# Substitutions in a minibinder against a bacterial four helix bundle protein

The target is a four helix bundle protein from bacteria.

Target sequence: MIGDNIAERLVDVAARTIRAASALPRTAAGKHIADQLLRCGTAPGACYEEARGAESRRDFVHKLGIARKEMHEARYWLRVAVRAGLFESSLLSGLLQELDELSAILGKSVLTARTNSKQAPG

Starting minibinder sequence: MSLIERVRQLVAAAAEALGMNEEQKRRLERIGLFLARKAEAGRLTGEQRRRFRRLLRILSRFERQ

Computed backbone of the complex, before any changes:
């Protein structure tokens, strides 16, 4: 299925986000950011799996929107961690880039679904 | 132990160690089982297999007891 590569990449995002969250200091700020990252870093993959089982095109678009919202939140909290001096920006640059790429891919999927355009299948 | 059972075990360990709530745990389990099912079916590509191994390695760190 075409979406399998996207789904797998979102699992990898979740894994890398968990690693980042577990490395944050156990200060009040570190704990708060880690909790947010654990929520929003694992949600996009789960939401995408729900979208793949959507009951309608409208439901599919809605669930992809939720996945993108969660990815934007993950990006936000990762950037907060960098700006607060809790992470070196170079350690997170690859994860941030992947989040941006996947959000763009999902945005294109939403646009395609709204136009009811079909891929040219065999 | 099947990969399905292994992923569930690892997710439970990570959830406990990290203080995950039930929604966080269920989300992690869902995405982990997606890859485990593909692995059991022999359907992971080289890239996907590497990413699955990364997930397992990260989660395994929480089983240190």

All structures and binding effects described here are predicted by computation, and none has been measured.

1. E47R, in helix 3 of the binder, gives a predicted gain over the starting design. The glutamate only grazes target E8, the arginine has no lasting target contact, and binder F34 loses its packing against target E49. No new contact explains the gain, although removing a negative charge near the acidic E8 may ease repulsion. This mutant becomes the current lead.

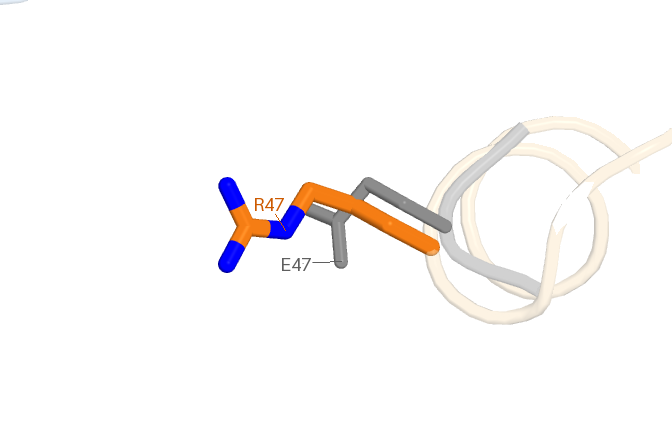
Close-up of E47R, with the old side chain gray and the new one orange; target residues, blue in these close-ups, are too distant to appear here. In every panel, a dashed line is a polar contact in that particular model; the text counts only contacts that most of the models share.

2. L18M, in helix 1, makes a poorer predicted binder than the current lead. The leucine rests against target L38. Methionine keeps that contact and also reaches target A21 and S22, while binder M20 picks up target L38. The added contacts do not account for the loss, but the branched, less flexible leucine may fit this spot better. The binder keeps L18.

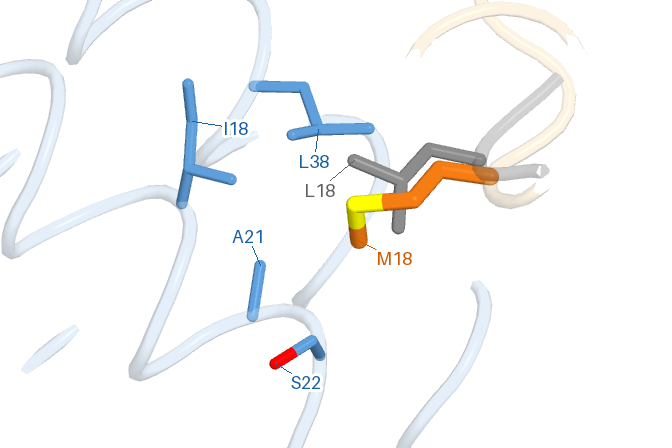
L18M beside target I18, A21, S22 and L38.

3. R54N, in helix 3, brings a large predicted loss. The arginine forms a salt bridge with target D12 and lies against target R16, despite the nearby positive charges of target R16 and R19. The mutant cannot be placed reliably on the target, so its contacts are unknown. A reasonable inference is that the bridge outweighs the repulsion, and that a short, neutral asparagine cannot replace it. R54 stays.

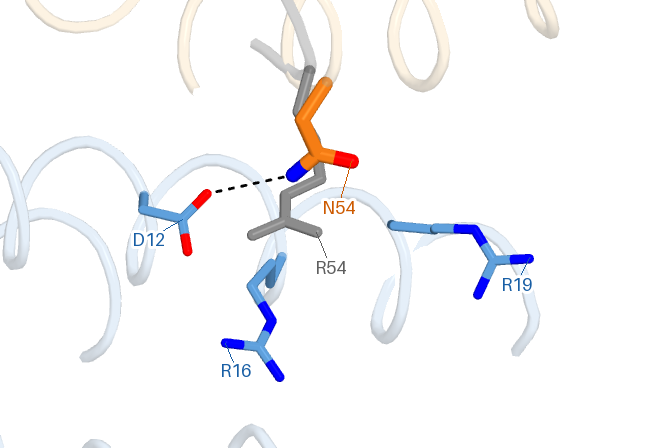
R54N with target D12, R16 and R19.

4. With Q24V, in helix 2, predicted affinity is much higher. The glutamine only brushes target D35, L38 and R39, whereas valine settles against L38 and R39. Nearby, binder M20 gains contacts with target I18 and L38, and binder R27 with target T42. A compact nonpolar side chain probably suits a patch formed by a leucine and the hydrocarbon stem of an arginine, and may let its neighbors sit closer. Q24V joins E47R in the current lead.

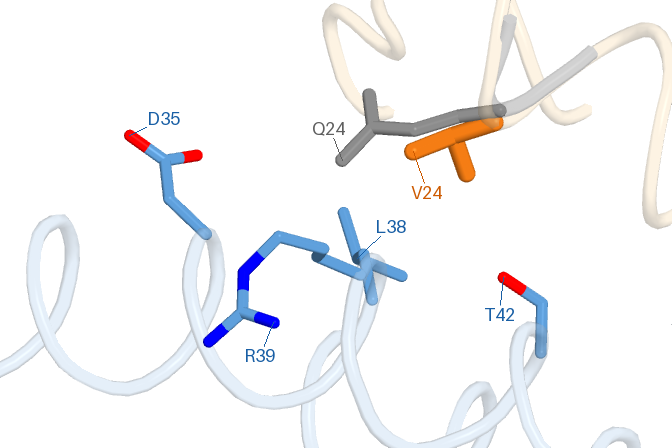
Q24V among target D35, L38, R39 and T42.

5. R27N, in helix 2, leaves predicted affinity about the same. The arginine lies across target T42, A43 and A46, and asparagine retains T42 and A46. This suggests that neither the positive charge nor the full length of arginine is essential here. With no gain, the substitution is not carried forward.

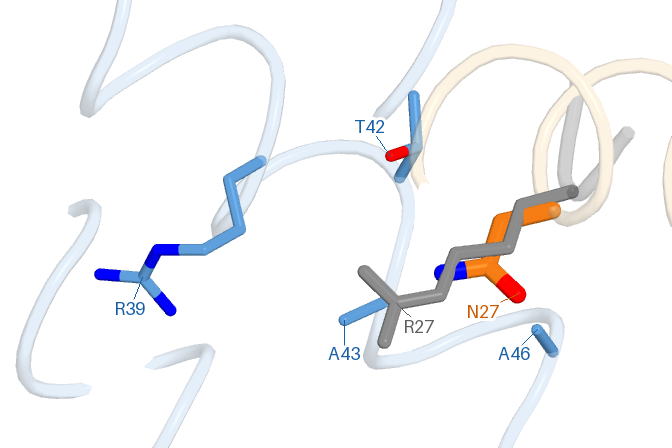
R27N with target R39, T42, A43 and A46.

6. Q9R, in helix 1, makes no appreciable difference to predicted binding. Neither side chain holds a contact with the target, so the added charge has no evident partner there. The current lead keeps Q9.

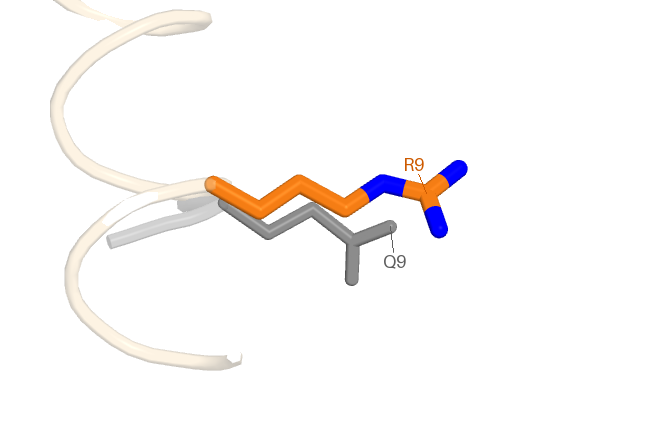
Q9R, with no target residue near enough to show.

7. F34R, in helix 2, yields a far poorer predicted binder. The phenylalanine sits against target A7 and E49. Arginine finds no stable contact, and the binder docks differently. A positive charge might seem attractive beside a glutamate, but the broad nonpolar ring appears to help seat the binder in a way that arginine cannot. F34 is retained.

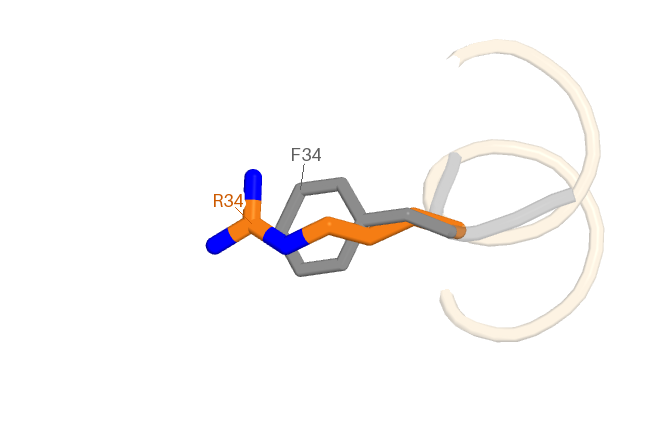
F34R, with the old binder superimposed on the new pose and no target residue close enough to draw.

8. S2T, in the loop at the binder's N terminus, is neutral for predicted binding. Serine and threonine both stay free of persistent target contacts, so the extra methyl group adds nothing evident to the interface. The current lead is unchanged.

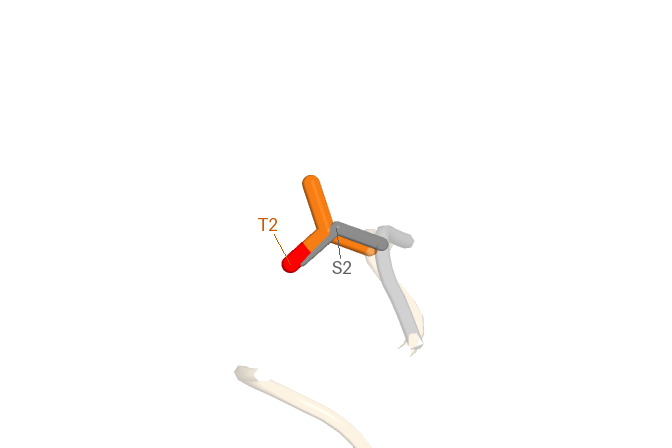
S2T, with no target residue in range.

9. R27L, in helix 2, lowers predicted affinity sharply. Leucine keeps the arginine's contacts with target A43 and A46 but loses T42. Binder I31 trades target A46 for T42, binder M20 and F62 leave target I18 as binder I58 reaches it, and binder Q48 gains a hydrogen bond to target E8. Since asparagine is tolerated, lost charge alone is an unlikely cause. The position may favor a polar side chain, or leucine's shape may disturb the surrounding packing. R27 stays.

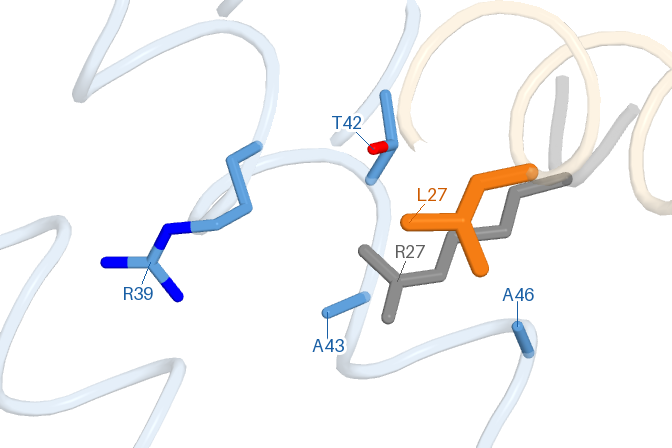
R27L beside target R39, T42, A43 and A46.

10. R61E, in helix 3, leaves predicted binding about level with the current lead. Neither residue engages the target steadily, but contacts around target E8 rearrange: binder F34 packs against it, K38 forms a salt bridge and Q48 a hydrogen bond, while binder R51 loses both its packing and its bridge there. Binder L59 also leaves target I18. These shifts may offset one another, and the mutant is set aside.

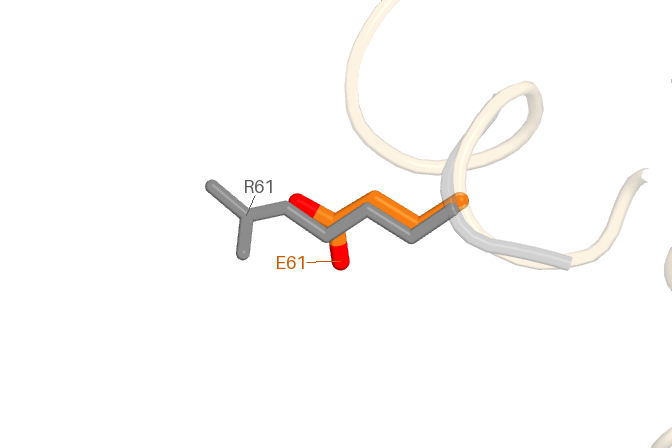
R61E, with no target residue near enough to appear.

11. L3P, at the start of helix 1, makes a better predicted binder. Neither leucine nor proline maintains a target contact. Elsewhere, target E8 gains packing from binder F34 and a hydrogen bond from binder Q48, and loses binder L35. The same gains accompany the neutral R61E, so the contacts offer no clear explanation. Proline often fits the first turn of a helix and may steady the binder's own fold. L3P is added to the current lead, alongside Q24V and E47R.

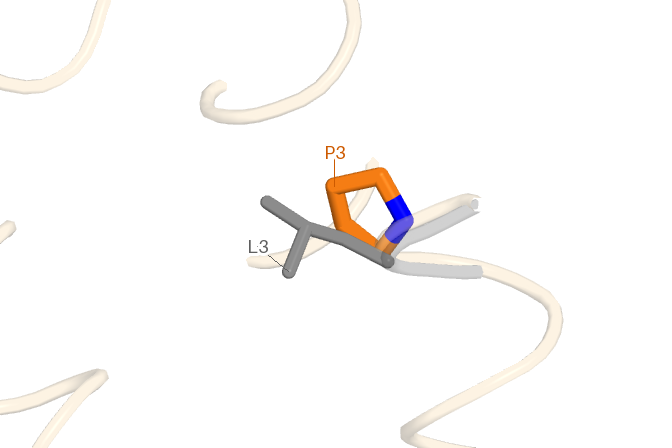
L3P, with no target residue close enough to draw.

12. F34R, now made in helix 2 of the lead carrying L3P, produces a large predicted loss. Here the ring lies against target D4, A7 and E8. Arginine again holds no contact, and the binder again shifts its placement. Seeing this in two backgrounds strengthens the inference that the site rewards ring packing over an opposite charge, despite its acidic residues. F34 remains.

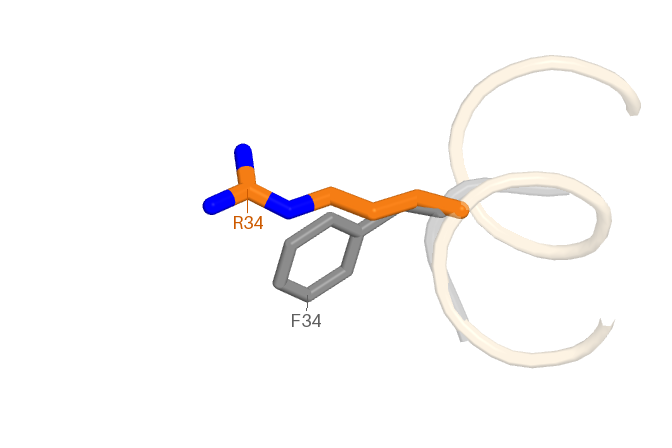
F34R, with the old binder overlaid on the new pose and no target residue in range.

13. With R51A, in helix 3, predicted affinity is lower. The arginine contacts target E8 and D12 and forms a salt bridge with E8, though it is close to the positive target R9. Alanine retains only the packing against E8. Binder F34 moves from target D4 and E8 toward E49, binder Q48 loses its hydrogen bond, and binder L55 gains target V11. Because R61E loses the same salt bridge without penalty, arginine's reach and its effect on neighbors may matter as well as its charge. R51 is kept.

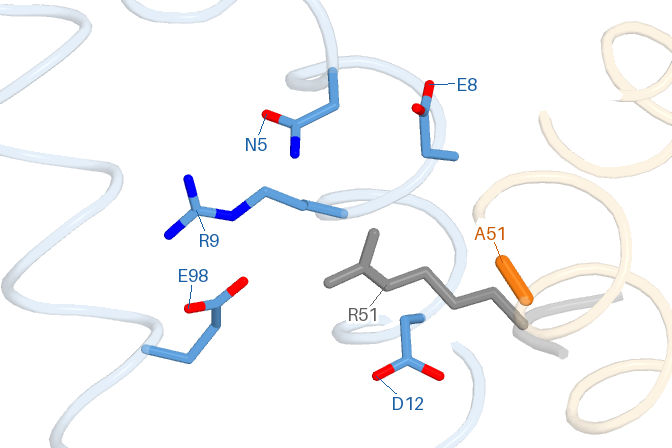
R51A with target N5, E8, R9, D12 and E98.

14. N21S, in the loop between helices 1 and 2, gives neither a predicted gain nor a loss. One small polar residue replaces another, and neither keeps in touch with the target. The current lead retains N21.

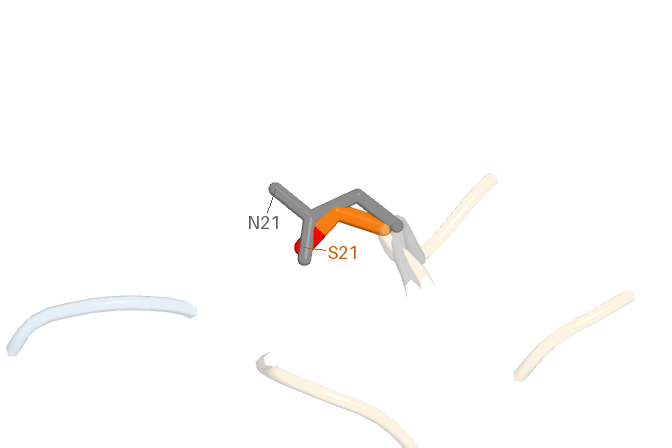
N21S, with no target residue near enough to show.

15. R27L, now made in helix 2 of the lead carrying L3P, gives a much poorer predicted binder. Arginine touches target A43 and A46, while leucine touches T42 and A43. Binder I31, R47 and R51 gain packing against target T42, E8 and R9, respectively, but binder M20 loses target I18. Both leucine mutants thus bring I31 onto target T42 and separate M20 from target I18, hinting at a less favorable fit of helix 2 and the preceding loop. The substitution is dropped.

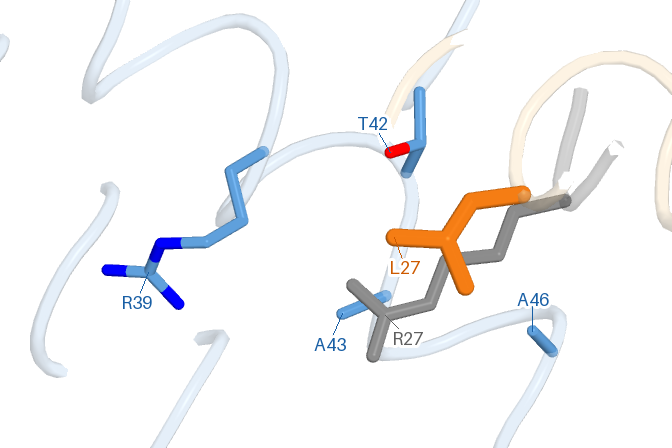
R27L among target R39, T42, A43 and A46.

16. E16R, in helix 1, leaves predicted affinity essentially unchanged. Neither side chain has a regular partner on the target, which probably explains why even a charge reversal is tolerated. The binder keeps E16.

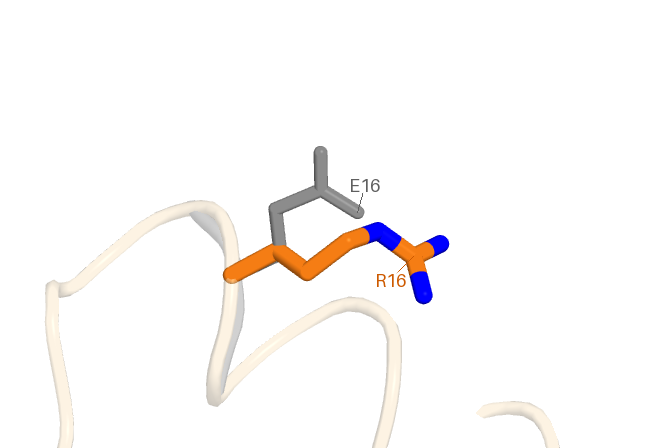
E16R, with no target residue close enough to appear.

17. Q48E, in helix 3, is predicted to bind about as well as the current lead. Glutamine packs against target E8 and hydrogen bonds to it. Glutamate keeps the packing, loses the bond and brings a negative charge near target D4. These changes look unfavorable, so the absence of a penalty suggests that the bond and the repulsion both count for little here. Q48 stays.

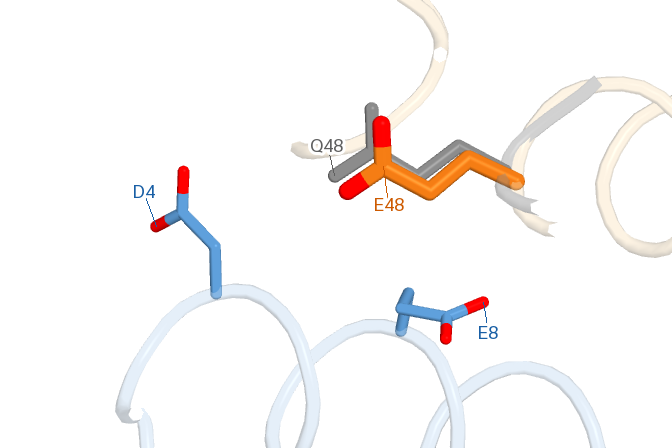
Q48E beside target D4 and E8.

The best design overall carries L3P, Q24V and E47R. It shows a large predicted gain over the start, and its interface is modelled with confidence.

Final sequence: MSPIERVRQLVAAAAEALGMNEEVKRRLERIGLFLARKAEAGRLTGRQRRRFRRLLRILSRFERQ

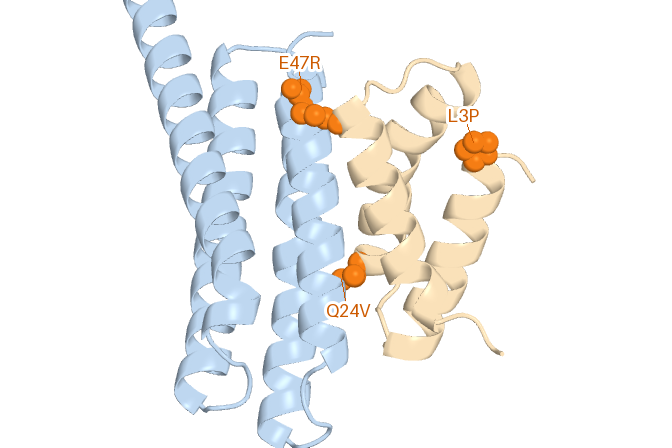
The final complex, with the target pale blue, the binder pale orange and the side chains from L3P, Q24V and E47R as orange spheres.

The predictions favor a binder that lays helices 2 and 3 across the target's nonpolar surface and offers positive charges to the acidic residues beside it. Binder L18, M20, L28, I31, L35, L55, I58, L59 and F62 cover a patch that includes target V11, A15, I18, L38 and A46, although only L18 among them is tested. Binder R30, K38, R51 and R54 form salt bridges with target E50, D4, E8 and D12, respectively.

Among the tested binder positions, the predictions favor a compact nonpolar valine at 24, an aromatic ring at 34, long positive side chains at 51 and 54, leucine at 18, and a polar residue such as arginine or asparagine at 27. Proline at 3 and arginine at 47 bring predicted gains without steady contacts of their own, while the substitutions at 2, 9, 16, 21, 48 and 61 make little difference. The choices to avoid, on these predictions, are above all leucine at 27, arginine at 34 and asparagine at 54, followed by methionine at 18 and alanine at 51.